# Nanobody variants against a DUF1330 domain-containing protein

Target, a DUF1330 domain-containing protein or one domain of it: MCYNSEQCSSPSADQFPGKEETDMSAYLITDVEITDESLYAQFREQVTPVIESHGGRFVARGGEIEVNEGAWAPKRIAIMEFDSMERIRSFLASPEFKALNDIRTRSSNINIVLVDGV

Starting binder, a 118-residue nanobody: EVQLVESGGGLVQAGGSLRLSCAASGFTSPVAAEGWYRQAPGKQRVVVASIESDGSIYYPDSVKGRFTISRDNAKNTVYLQMNSLKPEDTAVYYCAKFELLGGGTWHWGQGTQVTVSS

Predicted complex (target, then binder):
């Protein structure tokens, strides 16, 4: 049977490996306090293509924050979606990201978490 | 002086193919990442193909299966083979390389226009 005509080539799980049954993404979430605006802008310019080249996709990046409840007072939130936790770890371990650590830490205080999606 | 020179852009009918080339010179330190990015009018520049420092290759879903990045080390040239082109692929295409020296920086070519007519 096909691979039924309506879905056409539900082409077997093999055509969509790793995402079909438990289609999980992973998220790199940051809360950033910028301590040097000019230097942080340079960091952001340099890191954006690195994130993209590792398959990162911005879901949110410095948008307006409304604190609805709780003591957490985030400053600037970014949410980046990757295909897996392994991709995030590869990005964080990459020479290109590590090369940017100095400019990042001189320009900001950052909290970083990695979380599996559903 | 680092130079990246793109070529191979042009006007092509939907369904057609183009091959972009990026000749590189002047690098004095290791390149950790390299790739092709594109920017359509009024939009942000986004990745379409990359080669990471460990040799891994990434394509976003929008071009996966249609675009192929490759490298000729003897000519210090990176290529982008673009098949099954669609009007939404219309953009200026840039090659880029991340040089590790001095805390890392991206070098960008001047860009080459690709226009896909329906």
């Amino acid at each position: 049977m096909c691979y039924n005509s309506e879905q056409c080539s539900s082409p077997s799980a093999d055509q969509f490996p790793g995402k079909e049954e438990t289609d999980m993404s992973a998220y790199l979430i940051t809360d950033v306090e910028i301590t040097d605006e000019s230097l942080y802008a340079q960091f952001r310019e340099q890191v954006t293509p690195v994130i993209e080249s590792h398959g990162g996709r911005f879901v949110a990046r410095g948008g307006e924050i409304e604190v609805n409840e709780g003591a957490w007072a985030p400053k600037r939130i970014a949410i980046m979606e990757f295909d897996s936790m392994e991709r995030i770890r590869s990005f964080l371990a990459s020479p290109e990201f590590k090369a940017l650590n100095d400019i990042r830490t001189r320009s900001s205080n950052i909290n970083i978490v990695l979380v599996d999606g559903v | 002086e680092v130079q990246l020179v793109e070529s191979g852009g042009g006007l092509v009918q939907a369904g057609g193919s183009l091959r972009l080339s990026c000749a590189a010179s002047g690098f004095t330190s290791p390149v950790a990442a390299e790739g092709w990015y594109r920017q359509a009018p009024g939009k942000q520049r986004v990745v379409v193909a990359s080669i990471e420092s460990d040799g891994s290759i990434y394509y976003p879903d929008s071009v996966k299966g249609r675009f192929t990045i490759s490298r000729d080390n003897a000519k210090n040239t990176v290529y982008l083979q673009m098949n099954s082109l669609k009007p939404e692929d219309t953009a200026v295409y840039y090659c880029a390389k991340f040089e590790l020296l001095g805390g890392g920086t991206w070098h960008w070519g001047q860009g080459t226009q690709v226009t896909v007519s329906s």

The site was largely helical, spanning target Q46 to G55 and P95 to L100. The binder's CDR2 lay against target S53, H54 and G55, while its CDR3 covered target Q46, P49, V50 and the second stretch. CDR1 and framework residues added further contacts. Numbering is sequential along each chain and follows no antibody scheme.

All structures and outcomes were computed, and none came from an assay.

## Round 1: E52F

Computed for E52F: tighter binding than the starting design. In CDR2, the glutamate had touched target H54 and hydrogen-bonded to it. Phenylalanine gave up that bond and lay against both target S53 and H54, suggesting that this patch suited an aromatic ring better than an acid.

Binder Y58 also gained contact with target H54 and a hydrogen bond to target D83, although some packing elsewhere was lost. E52F became the baseline.

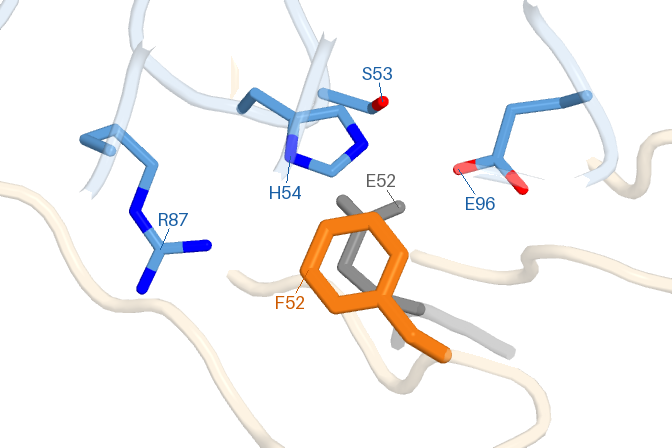
E52F beside target S53, H54, R87 and E96, with the old side chain gray, the new one orange and target residues blue. These views use one predicted model apiece and draw its polar contacts as dashes; only those that persist from model to model count as bonds in the text.

## Round 2: L100R

Predicted affinity after L100R stood below that of the baseline. This CDR3 position traded contact with target P95 for a salt bridge to target E96. Meanwhile, binder F98 lost target A99 and L100, and the backbone of binder W106 lost its hydrogen bond to target Q46. The charge pair apparently did not repay these losses.

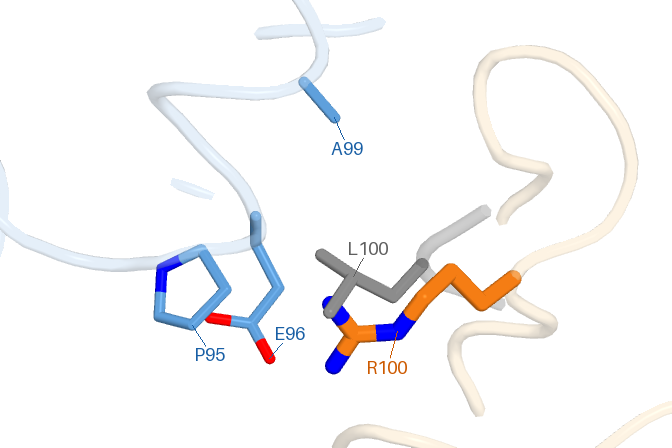
L100R with target P95, E96 and A99.

## Round 3: A33D+Y58Q

According to the prediction, the A33D+Y58Q variant bound far worse than the baseline. In CDR1, D33 formed a salt bridge with target R87 and a hydrogen bond to target S90, where alanine had only grazed target E96. In CDR2, Q58 touched target S53 in place of the tyrosine's partners, target H54, G55, D83 and R87. The binder adopted a different pose, and neither substitution could be blamed alone.

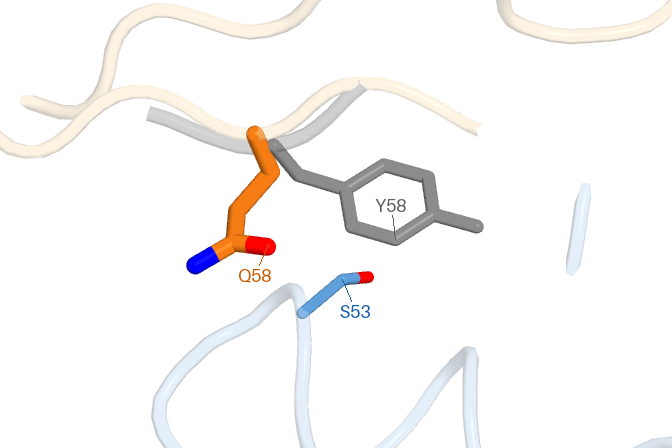
Y58Q with target S53, the old binder laid onto the new pose.

## Round 4: G104L

Judged against the baseline, G104L greatly diminished predicted binding. The CDR3 glycine had skimmed target Q46 and L100, whereas leucine found no stable partner. The pose shifted, and binder F98 came away from target A99 and L100. The loop may have needed glycine's small size or backbone freedom to seat F98.

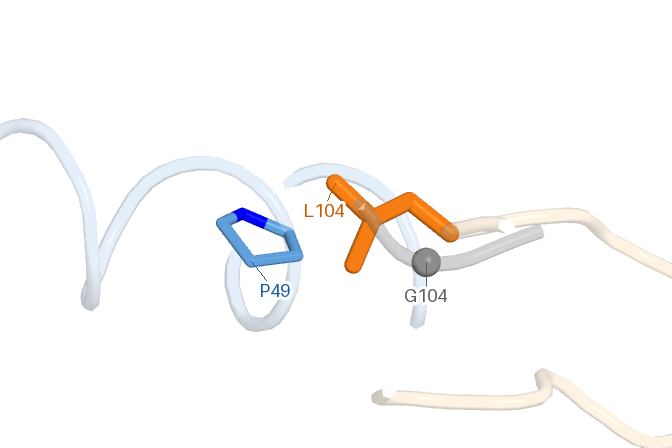
G104L with target P49, the old binder laid onto the new pose.

## Round 5: F52V+F98Y

Computed for F52V+F98Y: much weaker binding than the baseline. Binder F52 had covered target S53 and H54, and F98 in CDR3 had nestled among target V50, E96, A99 and L100. The variant could not be placed reliably, so its contacts were unknown. Removing one ring or adding a hydroxyl to the other could each have hurt.

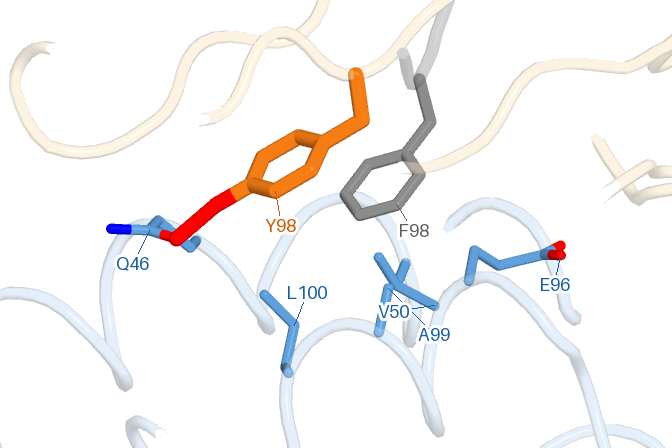
F98Y with target Q46, V50, E96, A99 and L100.

## Round 6: Y58K

Modelled affinity after Y58K stood far below that of the baseline. Lysine kept contact with target R87 but lost the tyrosine's contacts with target H54, G55 and D83. Binder S50 also lost its hydrogen bond to the backbone of target S53. Placing a positive charge beside arginine probably compounded the loss of the ring.

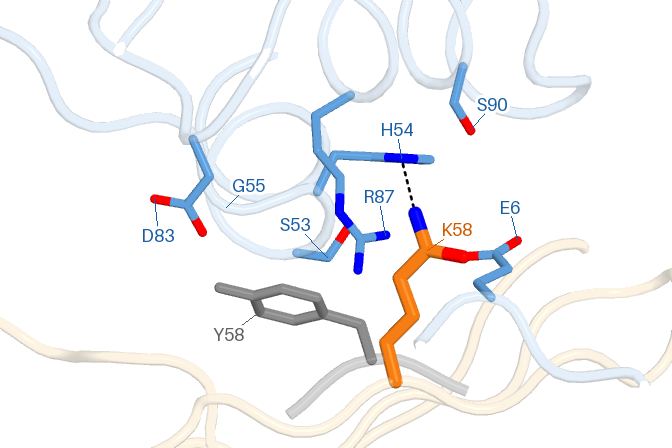
Y58K with target S53, H54, G55, D83 and R87.

## Round 7: T105Y

The T105Y variant was predicted to bind worse than the baseline. In CDR3, tyrosine rested against target Q46, which threonine had scarcely reached, and binder W106 gained contact with target S53. These added contacts did not explain the decline.

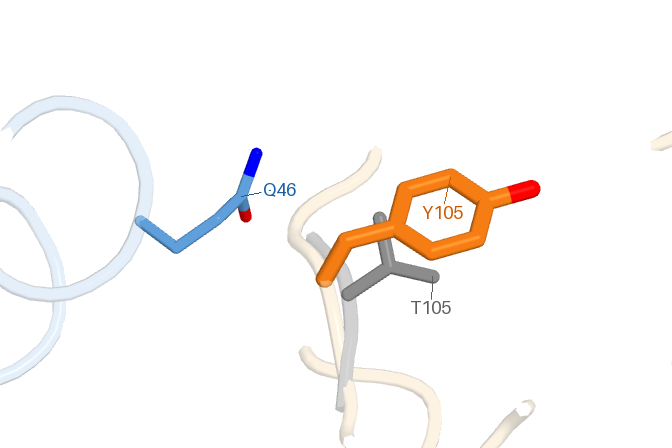
T105Y with target Q46.

## Round 8: V31I

Judged against the baseline, V31I conferred essentially no change in predicted binding. Neither side chain at this CDR1 position engaged the target consistently, which fit a conservative change outside the interface. The baseline still carried E52F alone.

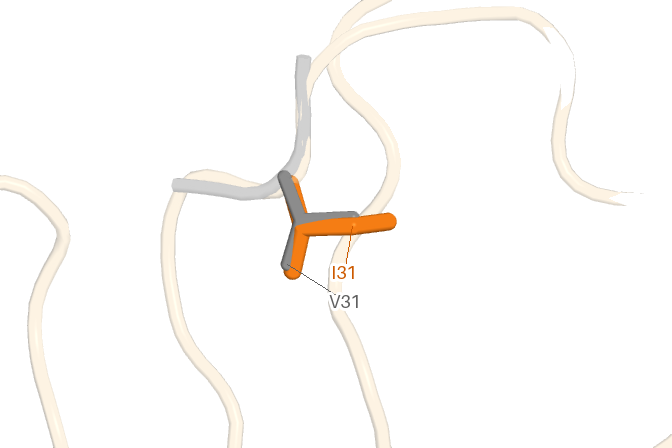
V31I, with no target residue near enough to draw.

## Round 9: S29G+I57T

Computed for S29G+I57T: tighter binding than the baseline. Position 29 in CDR1 had no lasting target contact before or after. In CDR2, the backbone of T57 hydrogen-bonded to target R87, where isoleucine had lacked a stable partner.

Binder T105 gained a hydrogen bond to target Q46, and binder S50 replaced binder V47 against target S53, while binder Y58 lost its bond to target D83. The new bonds may have helped, but neither substitution was tested alone. Both joined E52F in the baseline.

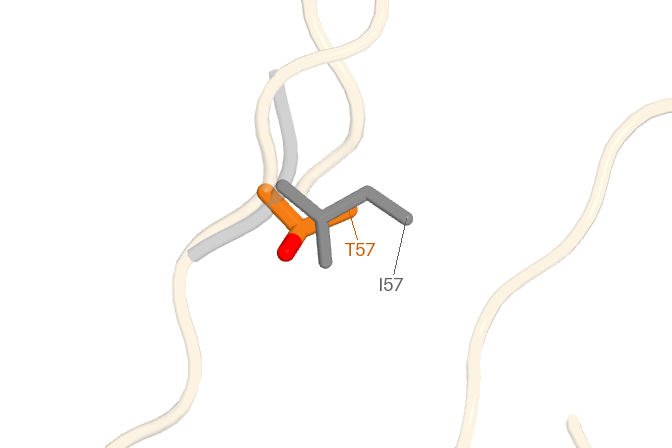
I57T, with no target residue near enough to draw.

## Round 10: F52T

Predicted affinity after F52T fell far below that of the new baseline. No dependable pose emerged. Threonine was probably too short to replace the ring across target S53 and H54, an inference consistent with the earlier valine-containing variant.

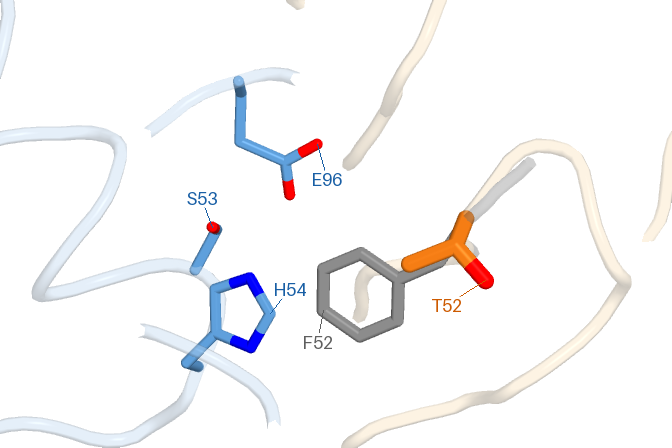
F52T laid onto the earlier design's pose, with target S53, H54 and E96.

## Round 11: W106Q

According to the prediction, the W106Q variant bound far worse than the baseline. The CDR3 tryptophan had spanned target Q46, P49 and V50 and made hydrogen bonds with that Q46. Glutamine retained only target P49.

Binder Y37 also lost its hydrogen bond to the backbone of target P49, although binder Y58 regained its bond to target D83. The broad indole ring seemed important for covering this helix face.

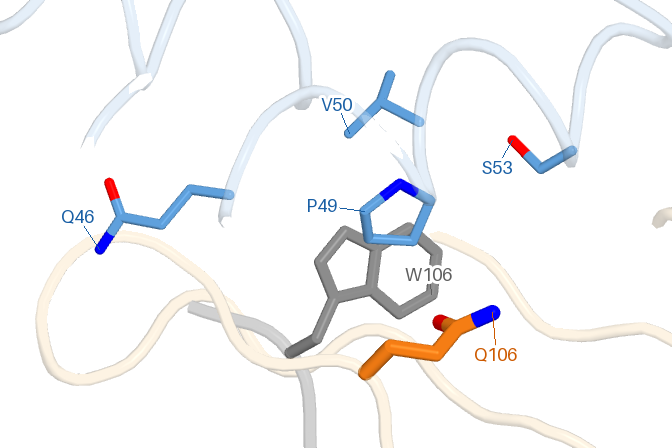
W106Q with target Q46, P49, V50 and S53.

## Round 12: A33L+F52E

Relative to the baseline, A33L+F52E sharply reduced modelled binding. Binder L33 kept alanine's contact with target E96 and added target S53. Binder E52 touched target H54 but lost target S53, and its negative charge lay near target E96. The hydrogen bonds from binder T57 and T105 disappeared. Repulsion and loss of the ring would fit round 1, though leucine's share was unresolved.

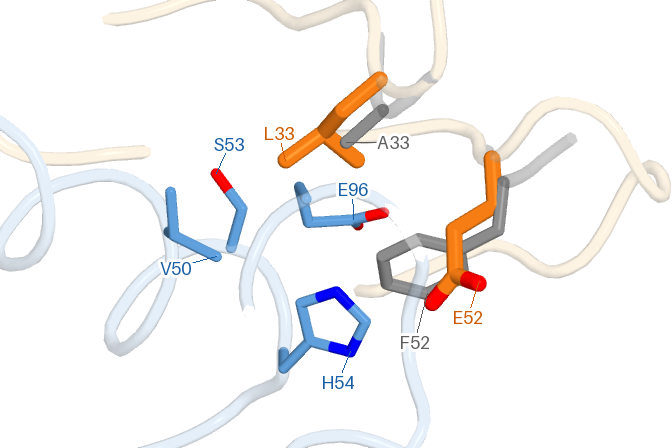
A33L+F52E with target V50, S53, H54 and E96.

## Round 13: S50K+F98W

Computed for S50K+F98W: much weaker binding than the baseline. In CDR2, S50 had touched target S53 and hydrogen-bonded to its backbone, while binder F98 had occupied the mostly nonpolar patch around target V50 and L100. Both replacements were larger and may have crowded the interface, but the pose was too uncertain to tell.

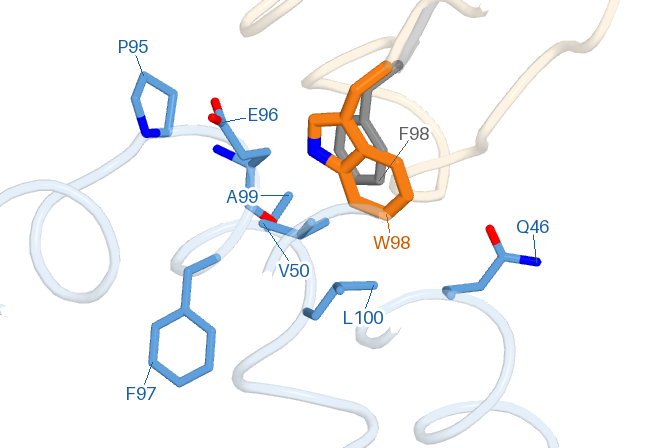
F98W laid onto the earlier design's pose, with target V50, E96, A99 and L100.

## Round 14: A32S+G103A

Expected affinity after A32S+G103A stood far below that of the baseline. A32 in CDR1 had leaned on target E96, and G103 in CDR3 had just brushed target A99 and L100. The variant gave no trustworthy complex, so contacts could not explain the size of the drop. As at binder position 104, a glycine may have been needed for the loop's shape.

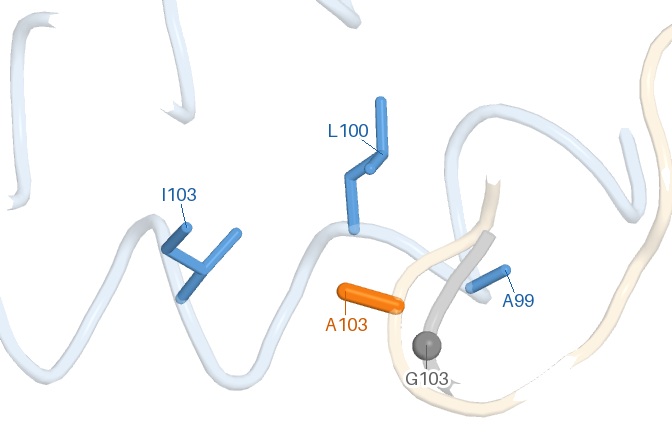
G103A laid onto the earlier design's pose, with target A99, L100 and I103.

## Round 15: F98R

The F98R variant was predicted to bind far worse than the baseline. Its position on the target was left unresolved. Arginine could in principle have paired with target E96, but the ring's other neighbors, target V50, A99 and L100, were nonpolar and probably made a poor setting for a charge.

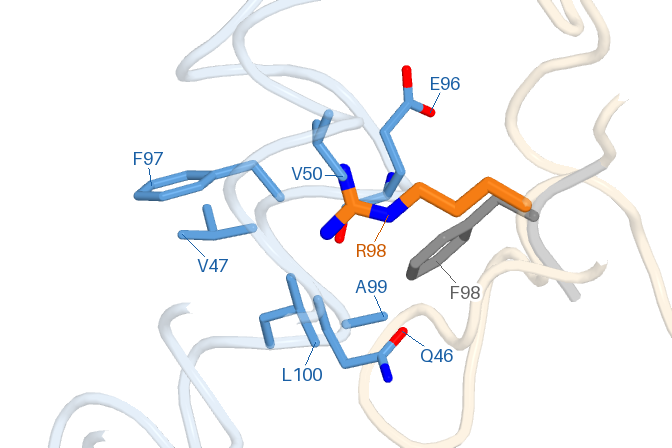
F98R laid onto the earlier design's pose, with target V50, E96, A99 and L100.

## Round 16: F52Q+Y58S

Judged against the baseline, F52Q+Y58S conferred much poorer predicted binding. Binder Q52 still touched target H54 and hydrogen-bonded to the backbone of target S53. Binder S58 hydrogen-bonded to target R87 but no longer covered target H54 and G55. The bonds from binder T57 and T105 were lost. New polar contacts apparently could not replace the CDR2 aromatic pair.

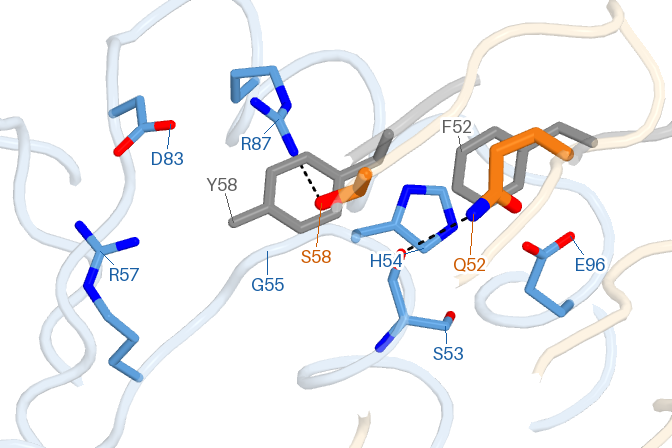
F52Q+Y58S with target S53, H54, G55 and R87.

## Round 17: A33K+S50I

Computed for A33K+S50I: far weaker binding than the baseline. Binder A33 had sat against target E96, and binder S50 against target S53. No reliable arrangement was found for the variant. Both substitutions added bulk, and isoleucine removed serine's hydroxyl, so crowding or a lost hydrogen bond was plausible.

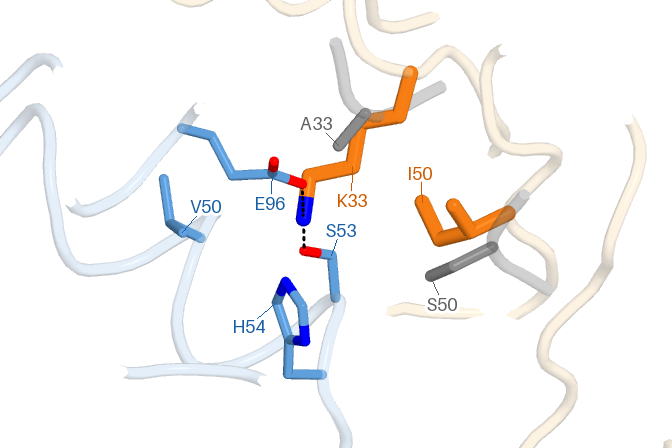
A33K+S50I laid onto the earlier design's pose, with target V50, S53, H54 and E96.

## The best design and what the target favored

The best design carried S29G+E52F+I57T and was predicted to bind far better than the start, with a confidently modelled interface.

Final sequence: EVQLVESGGGLVQAGGSLRLSCAASGFTGPVAAEGWYRQAPGKQRVVVASIFSDGSTYYPDSVKGRFTISRDNAKNTVYLQMNSLKPEDTAVYYCAKFELLGGGTWHWGQGTQVTVSS

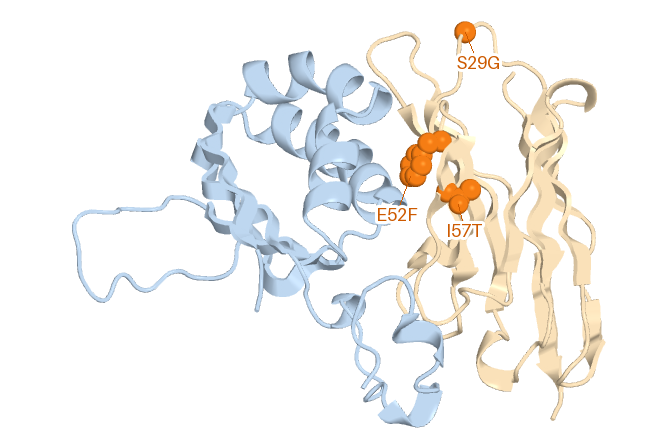
The whole final complex, with the target pale blue, the binder pale orange and side chains that differ from the start as orange spheres.

The predictions favored an interface carried by aromatic binder residues. F52 covered target S53 and H54, and Y58 covered target H54, G55 and R87. F98 sat among target V50, E96, A99 and L100, and W106 lay along target Q46, P49 and V50. At each of these binder positions, a single polar or charged replacement caused a large predicted loss.

Around the rings, the favored binder kept small residues at A32, A33, S50, G103 and G104, though only G104 was tested alone. Leucine at binder position 100 and threonine at 105 outranked their larger replacements. Hydrogen bonds ran from binder Y37 and S50 to the target backbone, from binder T105 to target Q46, and from the backbone of binder T57 to target R87.

The predictions argued against placing like charges beside target R87 or E96, enlarging the binder's small interface residues, and giving up nonpolar packing for a new salt bridge or hydrogen bond.